# Editing a minibinder against a Vampirovibrio zinc-ribbon protein

The site on this zinc-ribbon domain containing protein from Vampirovibrio sp. mixes exposed aromatic rings with many arginines and lysines. A binder must cover the nonpolar patches while accommodating the positive charges beside them.

Target: MFTEKQINCVSCGNDFAFTAEEQEFFHSKGFQDPRKCKPCRQAAKQARRGGGGGGYDRGPRQLFDAVCASCGVDTQVPFQPSGAKPVYCRECFQNQQSSYY

Starting binder: PPYHVSENVLEYLYDRVEEMLERGGGEVSLEEVMREFRWTLYNYMGPSEVTERIVREVANEILIELMQ

The predicted pose of the binder on its target:
């Protein structure tokens, strides 16, 4: 049974209530407790959606070509590969994950 | 201080979760999200800097924001 509790928002520093109803929802999804109050989460969401579009002169998210170090297929990652670290495609990465856990 | 993740990588992760929510009709498995985030962050940061805790914290933050 969930009981309302107070959490300190890491964004604004104010304490906010984390209600029993919210706790039930988070639990059903497997979420951990929130770190930001609802106003701060909504502000971040609005900022991400490009409310200040003037600062984003770039088009769609930039993707960079990389070659899988395991199978040699082309893949794309959202960062410039350094060349010093291997990049793996999703399939090869999943196979490694199964083997190394 | 948070994980050292560039803005472009973070925006990519937001886009990926939004796509998963659209495919799932507003629902998404935490495990599926974490699988995608592990792939992205592992390739970005390398295995020595990525922990399950970091992957979960990034995924949790984005999911809470988008599902509110």
């Amino acid at each position: 049974m969930f009981t309302e509790k107070q959490i300190n928002c890491v964004s604004c520093g104010n304490d906010f209530a984390f209600t029993a109803e919210e706790q039930e929802f988070f639990h059903s999804k497997g979420f951990q407790d929130p770190r930001k109050c609802k106003p701060c989460r909504q502000a971040a969401k609005q900022a991400r959606r490009g409310g200040g579009g003037g600062g984003y002169d770039r088009g769609p998210r930039q993707l960079f070509d990389a070659v899988c170090a395991s199978c040699g297929v082309d893949t794309q990652v959202p960062f410039q590969p350094s060349g010093a670290k291997p990049v793996y495609c999703r399939e090869c990465f999943q196979n490694q994950q199964s083997s190394y856990y | 201080p948070p994980y050292h993740v560039s803005e472009n990588v973070l925006e990519y992760l937001y886009d990926r979760v939004e796509e998963m929510l659209e495919r799932g009709g507003g629902e998404v498995s935490l495990e599926e999200v974490m699988r995608e985030f592990r792939w992205t962050l592992y390739n970005y940061m390398g295995p020595s800097e990525v922990t399950e805790r970091i992957v979960r914290e990034v995924a949790n933050e984005i999911l809470i924001e988008l599902m509110q």

All structures are computed, as is every judgment that an edit strengthens, weakens or maintains binding; nothing is measured. Each candidate edits the best design so far, initially this three-helix, 68-residue binder, and is compared with it.

## Leu30Gln, Arg56Val and Ile64Val

Together these edits are predicted to be neutral and are not kept. In the binder's second helix, Gln30 loses leucine's packing on target Gly30. In the third, Val56 loses contact with the target, while Val64 retains target Phe26 and Arg41 but no longer reaches Phe31 or Pro34. The contacts do not explain why these losses are tolerated.

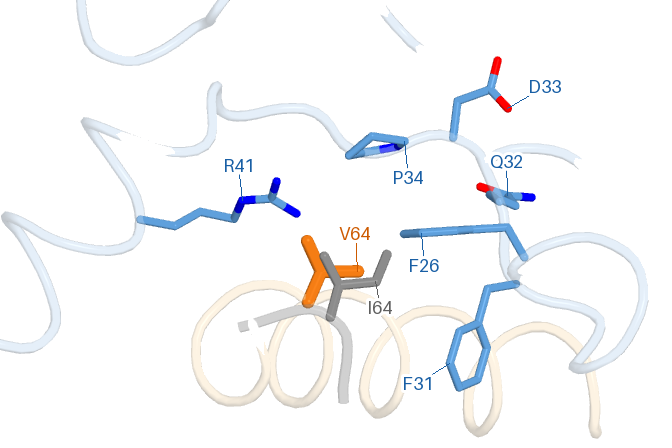
Ile64Val near target Phe26, Phe31, Pro34 and Arg41, with the old side chain gray, the new one orange and target residues blue. Each close-up shows one of several predicted models, with close polar atoms joined by dashes; the text goes by what most predictions agree on, which may be fewer bonds.

## Leu13Met, Tyr44Asp and Glu61Asp

Predicted affinity holds steady, so the starting design stays. Binder Asp44 packs on target Phe79 as the tyrosine does, and the shorter acid at binder position 61 switches its salt bridge from target Lys36 to Arg35, plausibly an even trade. Binder position 13 makes no steady target contact.

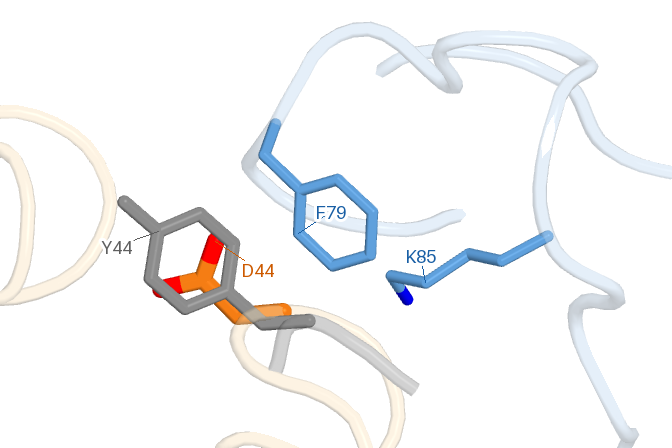
Tyr44Asp beside target Phe79 and Lys85.

## Arg16Glu, Glu18Gln and Asn43Met

This candidate comes out level in the prediction and is set aside. Binder Glu16 turns a like-charge approach to target Arg90 into a salt bridge, but binder Gln18 gives up one with target Arg48. Binder Met43 trades a hydrogen bond to the backbone of target Tyr88 for wider packing. Gains and losses may cancel.

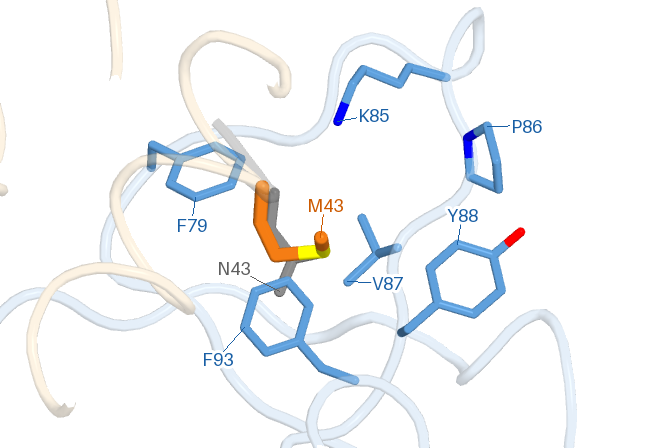
Asn43Met among target Phe79, Val87, Tyr88 and Phe93.

## Glu19Leu, Val33Ala and Thr40Ile

No change in binding is predicted, and none of these edits is retained. Binder positions 19 and 33 make no steady target contact. Binder Ile40 rests on target Pro78 as threonine does, suggesting that this contact needs no hydroxyl.

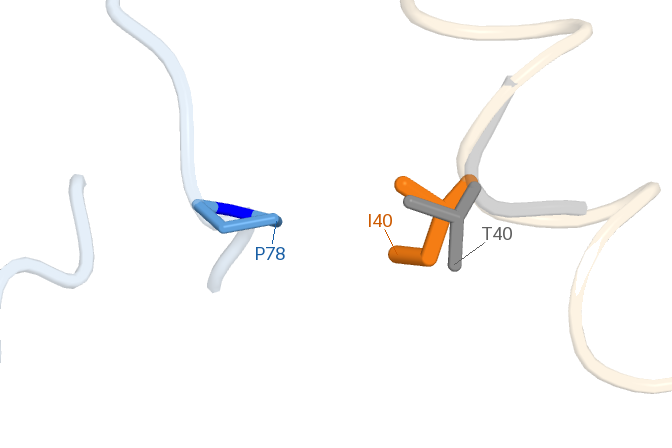
Thr40Ile beside target Pro78.

## Trp39Glu and Asn60Thr

The pair is predicted to be neutral and is dropped. Binder Trp39 packs on target Val77, Cys89, Arg90 and Phe93 and hydrogen-bonds to the Tyr88 backbone. Glutamate keeps only Arg90 and Phe93, but its new salt bridge to Arg90 may compensate. Binder Thr60 stays on target Phe31 and loses the hydrogen bond to the target's Gln32 backbone.

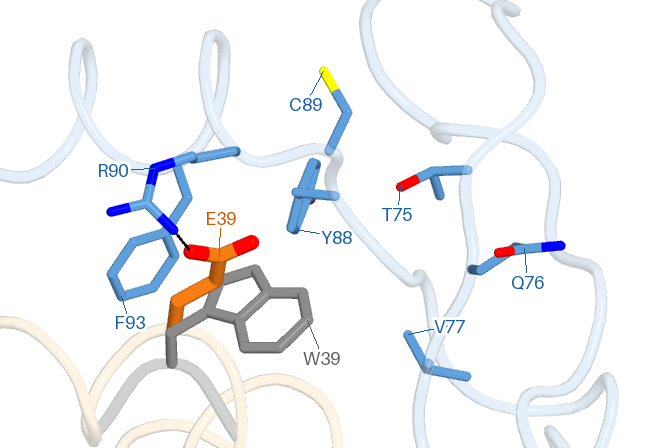
Trp39Glu near target Val77, Tyr88, Cys89, Arg90 and Phe93.

## Glu7Asp and Asn8Gly

The candidate is predicted to bind about as well, leaving the starting design in place. Neither acid at binder position 7 steadily contacts the target. Binder Gly8 loses asparagine's hydrogen bonds to the backbone of target Gln62 and Pro78, so these appear dispensable.

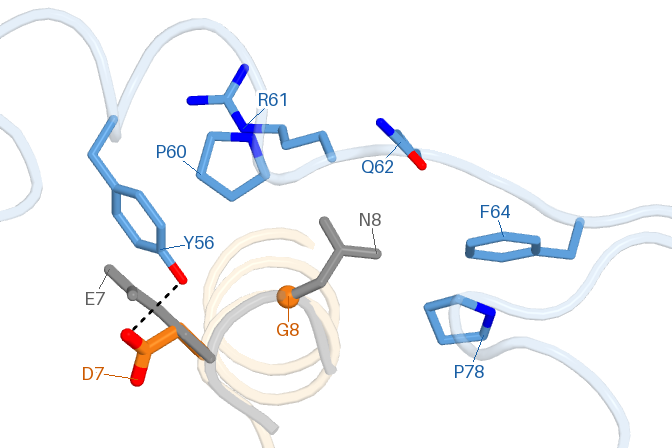
Asn8Gly and Glu7Asp near target Arg61, Gln62 and Pro78.

## Trp39Leu, Glu57Met and Ile62Met

Predicted affinity rises, and this becomes the best design so far. Binder Leu39 keeps the packing on target Arg90 and Phe93 without tryptophan's other contacts. In the third helix, Met57 replaces a salt bridge to target Arg35 with packing, and Met62 grazes target Arg48. A salt bridge to that arginine forms from binder Glu65 as the one from binder Glu18 disappears. The gain cannot be assigned to one edit.

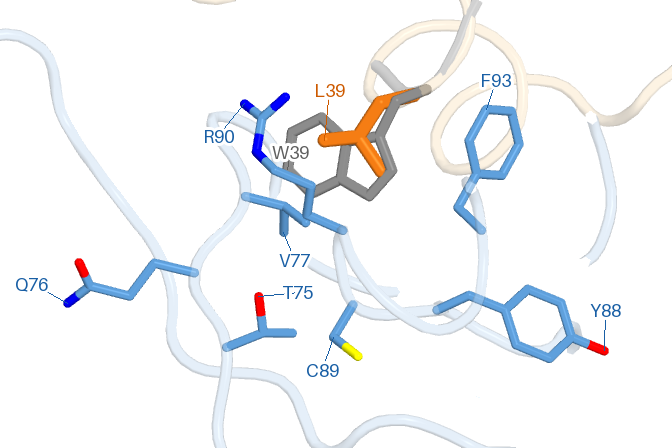
Trp39Leu near target Tyr88, Cys89, Arg90 and Phe93.

## Leu39Gly, Met57Lys and Leu66Met

This candidate is predicted to bind more weakly and is discarded. Binder Gly39 leaves target Arg90 and scarcely reaches Phe93, while binder Lys57 puts a positive charge beside target Arg35. Lost packing and repulsion could each contribute, as could glycine's poor helix propensity. Binder Met66, like leucine, only brushes target Lys45.

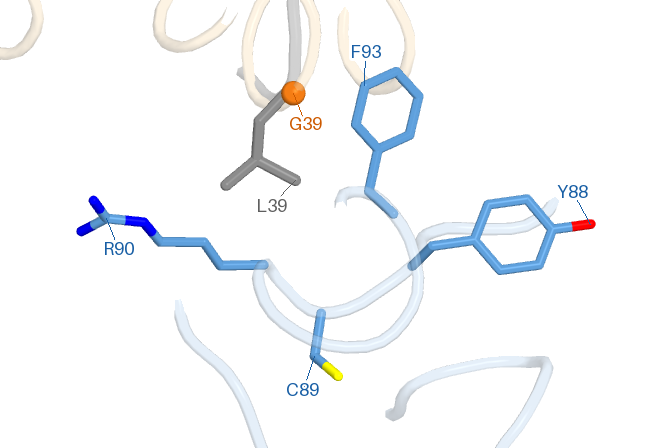
Leu39Gly beside target Arg90 and Phe93.

## Glu36Gln, Tyr44Glu and Leu63Lys

Predicted affinity falls steeply, and the edits are not kept. No reliable bound arrangement emerges, so only the old contacts can be read. Binder Gln36 removes the charge paired with target Arg90, and binder Lys63 puts a charge where leucine packs on target Phe31. Either seems a likelier cause than binder Glu44, since aspartate is tolerated there.

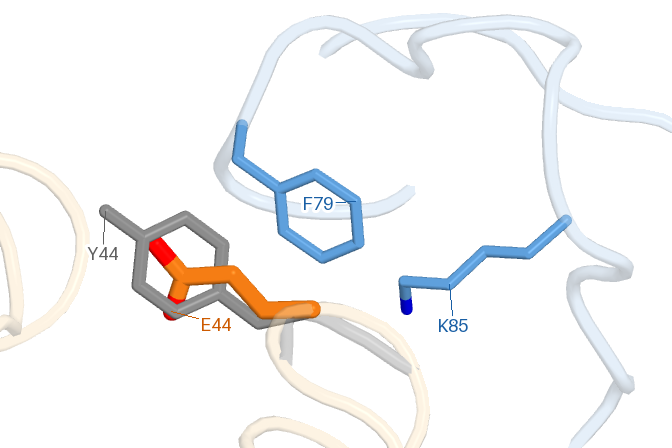
Tyr44Glu near target Phe79 and Lys85, with the variant overlaid on the earlier design's pose.

## Tyr12Met and Ile64Arg

The pair comes out behind in the prediction, with no dependable model of the complex, and is dropped. Binder Tyr12 ordinarily packs on target Leu63 and Pro78, and binder Ile64 on target Phe26, Phe31, Pro34 and Arg41. A long cation probably suits that largely nonpolar, arginine-edged patch poorly, though the methionine may also contribute.

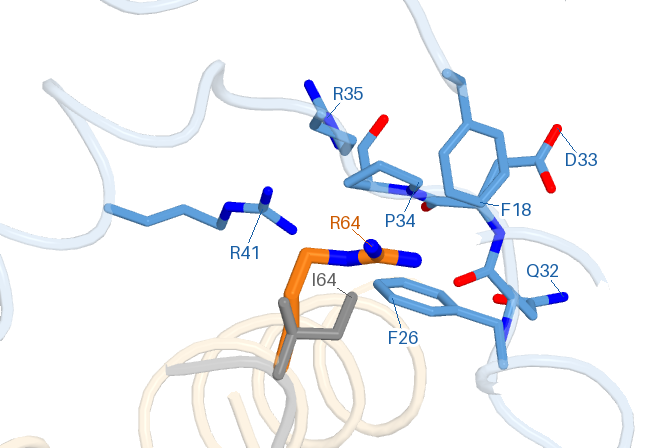
Ile64Arg near target Phe26, Pro34 and Arg41, with the variant overlaid on the earlier design's pose.

## Asn8Ile, Tyr12Val and Glu61Asp

These edits leave predicted affinity about the same and are not adopted. Binder Ile8 loses the hydrogen bonds to the target backbone. Binder Val12 retains target Pro78 and exchanges Leu63 for Arg61, so a ring appears unnecessary there. Binder Asp61 again pairs with target Arg35 instead of Lys36.

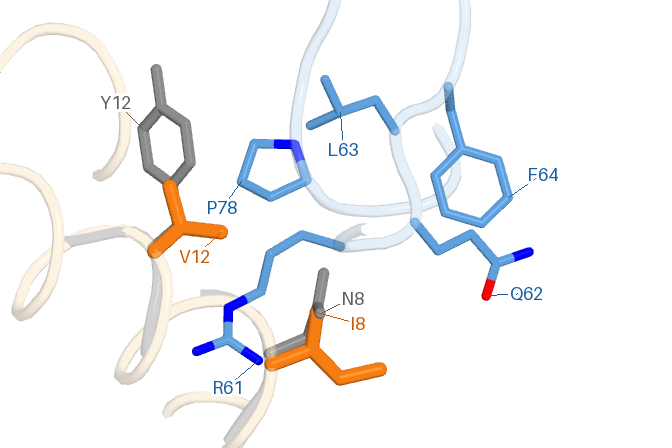
Tyr12Val and Asn8Ile near target Arg61, Gln62, Leu63 and Pro78.

## Asn43Phe and Leu63Ile

The candidate is predicted to bind worse and is set aside. Binder Phe43 gains packing on target Tyr88 and Phe93 but loses the backbone hydrogen bond. Methionine makes the same trade in a neutral candidate, so that loss alone is an unlikely explanation. The rigid ring may fit less well, or the branching of binder Ile63, still on target Phe31, may cost something. Binder salt bridges to target Lys36 and Arg48 also vanish.

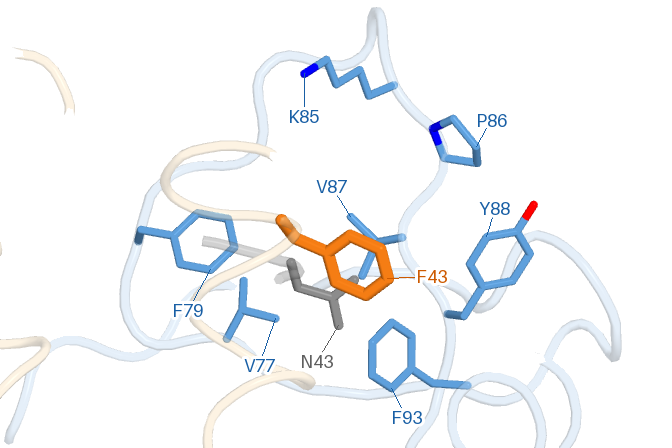
Asn43Phe among target Phe79, Val87, Tyr88 and Phe93.

## Glu11Leu, Glu22Arg and Leu63Ala

This set is predicted to be beneficial and is carried forward. Binder Leu11 gives up polar bonds to target Arg61 but packs on both Arg61 and Arg48, whose long side chains offer nonpolar surface. Binder Ala63 still touches target Phe31, and binder Arg22 makes no steady target contact. Nearby, binder Glu27 gains packing on target Phe25 and Lys29, and binder Leu30 a backbone hydrogen bond to that lysine. The smaller alanine may permit closer seating, although no edit is isolated.

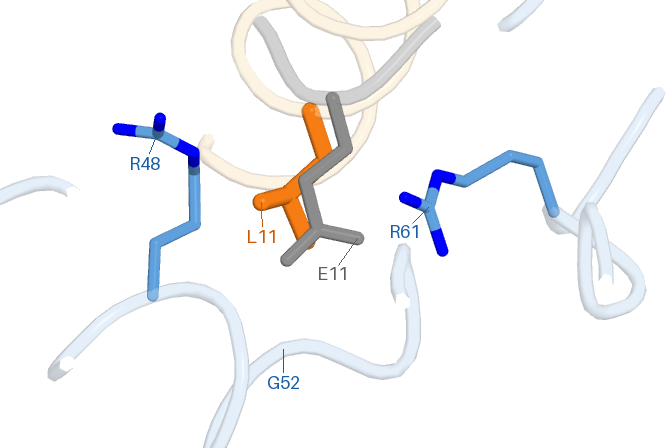
Glu11Leu near target Arg48 and Arg61.

## Arg38Lys and Tyr44Phe

Predicted affinity falls, and both edits are discarded. Binder Lys38 still packs on target Phe93, and binder Phe44 on target Phe79, with an added backbone hydrogen bond to target Lys85. Arginine's flat guanidinium may suit a ring better than lysine does, but the contacts offer no clear explanation.

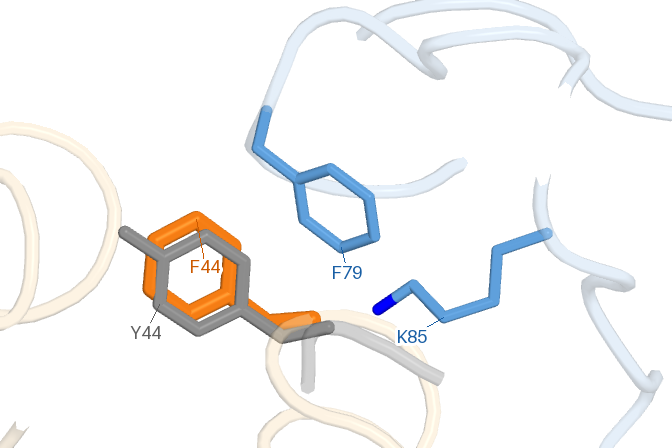
Tyr44Phe beside target Phe79 and Lys85.

## Leu11Ile, Tyr12Phe and Glu36Arg

The candidate comes out far behind in the prediction, lacks a credible binding pose, and is dropped. The first-helix edits conservatively alter binder residues that pack on target Arg48, Arg61, Leu63 and Pro78. Binder Arg36, however, reverses the charge that pairs with target Arg90. Both candidates lacking binder Glu36 fare much worse, implicating this salt bridge, though each carries other edits.

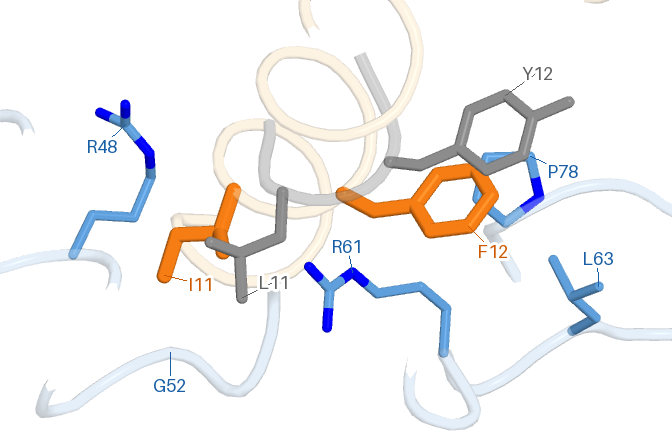
Tyr12Phe and Leu11Ile near target Arg48, Arg61, Leu63 and Pro78, with the variant overlaid on the earlier design's pose.

## Ser29Tyr, Met45Gln and Gly46Gln

These edits are predicted to be strongly deleterious and are not kept; the complex cannot be modelled with confidence. Binder Ser29 only skims target Lys29 and Phe31, as binder Met45 and Gly46 do target Lys85, so lost contacts explain little. Tyrosine may crowd the interface, or the turn after the second helix may need glycine's flexibility.

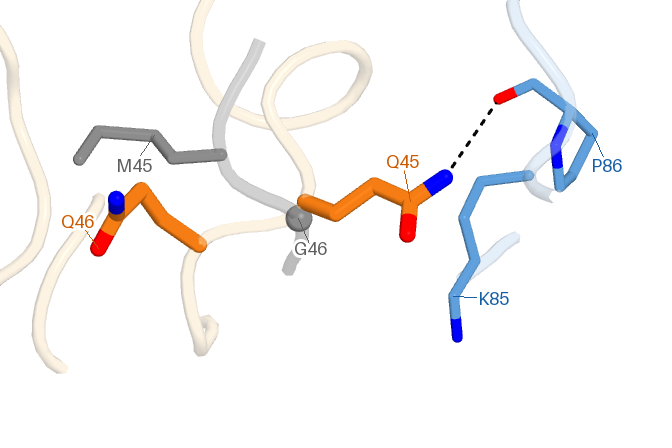
Met45Gln and Gly46Gln near target Lys85 and Pro86.

## Glu19Leu and Leu66Gly

The pair is predicted to bind more tightly and becomes the best design so far. Near the binder's C-terminus, Gly66 replaces packing on target Lys45 with a backbone hydrogen bond to it. Binder Gln68 gains packing on target Gln42, and binder Glu18 a salt bridge to target Arg49. Glycine may let the chain end settle closer. Binder Leu19 makes no steady target contact and also appears in a neutral candidate, but may still contribute.

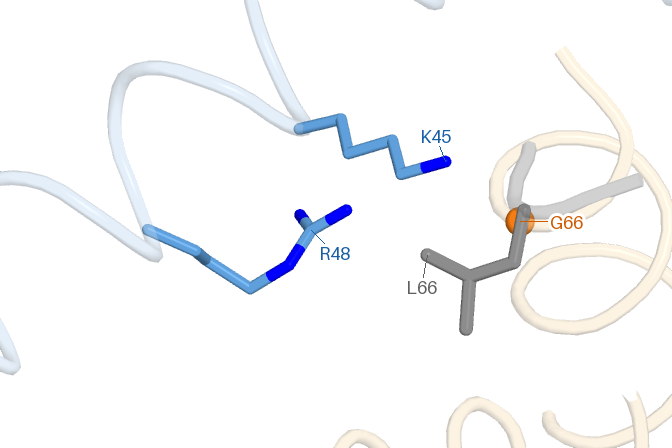
Leu66Gly beside target Lys45 and Arg48.

## Leu13Met and Gly24Asn

The prediction is essentially unchanged, and neither edit is adopted. Both positions lie in the binder's first helix without steady target contact before or after, consistent with the lack of effect.

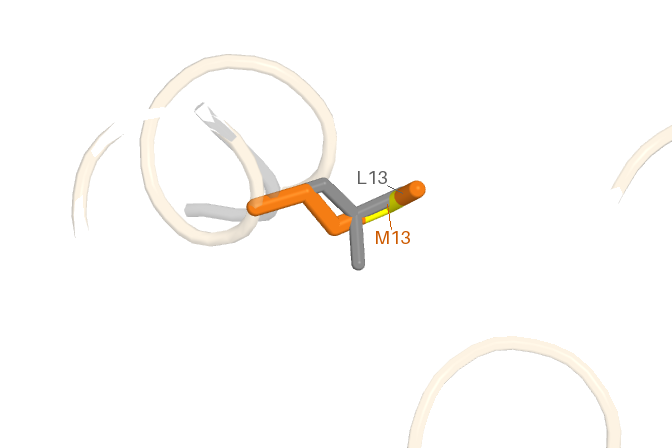
Leu13Met, with no target residue close enough to be drawn.

## Arg16Lys and Glu27Gln

This pair is predicted to be neutral and is not retained. Binder Lys16 keeps a positive charge near target Arg90. Binder Gln27, in a loop, loses the salt bridge to target Lys29 but still packs on it and on Phe25, suggesting that the charge matters little here.

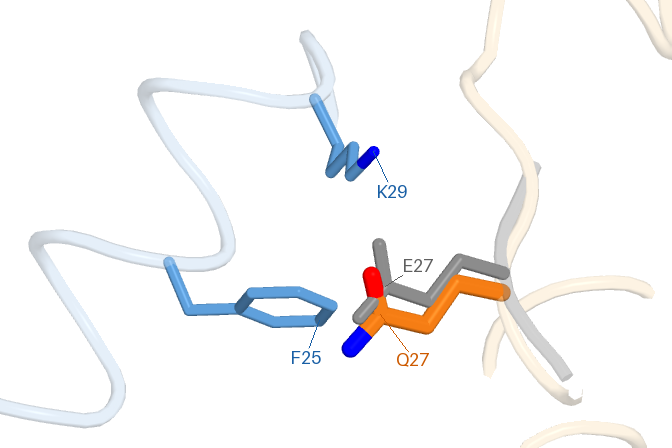
Glu27Gln beside target Phe25 and Lys29.

## The final design

The best design overall carries Glu11Leu, Glu19Leu, Glu22Arg, Trp39Leu, Glu57Met, Ile62Met, Leu63Ala and Leu66Gly. It is predicted to bind far better than the start, through a confidently modelled interface.

Final binder: PPYHVSENVLLYLYDRVELMLRRGGGEVSLEEVMREFRLTLYNYMGPSEVTERIVRMVANEMAIEGMQ

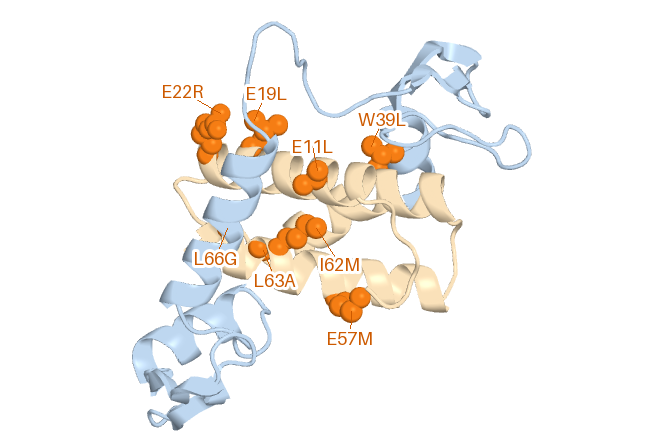
The final complex, with the target pale blue, the binder pale orange and side chains that differ from the start as orange spheres.

## What this target wants from a binder

The predictions favor covering two aromatic patches, although grouped edits make each preference an inference. Target Phe25, Phe26 and Phe31 take nonpolar binder residues: Leu30, a small Ala63, an aliphatic Ile64 and Met67. Target Pro78, Phe79 and Phe93 are covered by binder Val9, Tyr12, Arg38, Leu39, Thr40, Tyr42, Asn43 and Tyr44. Leucine suffices at binder position 39, and extra bulk at 43 brings no predicted gain.

Among charge pairs, binder Glu36 with target Arg90 has the strongest support. Other basic target residues accept mixed partners, such as binder Leu11 and Asp15 at Arg61, and the backbone of binder Gly66 at Lys45.

The predictions argue against removing the acid at binder position 36, placing cations at 57, 63 or 64, or stripping the side chain from 39. They also favor leaving binder Ser29, Met45 and Gly46 alone, along with Arg38 and Tyr44, where even a conservative pair of edits lowers predicted affinity.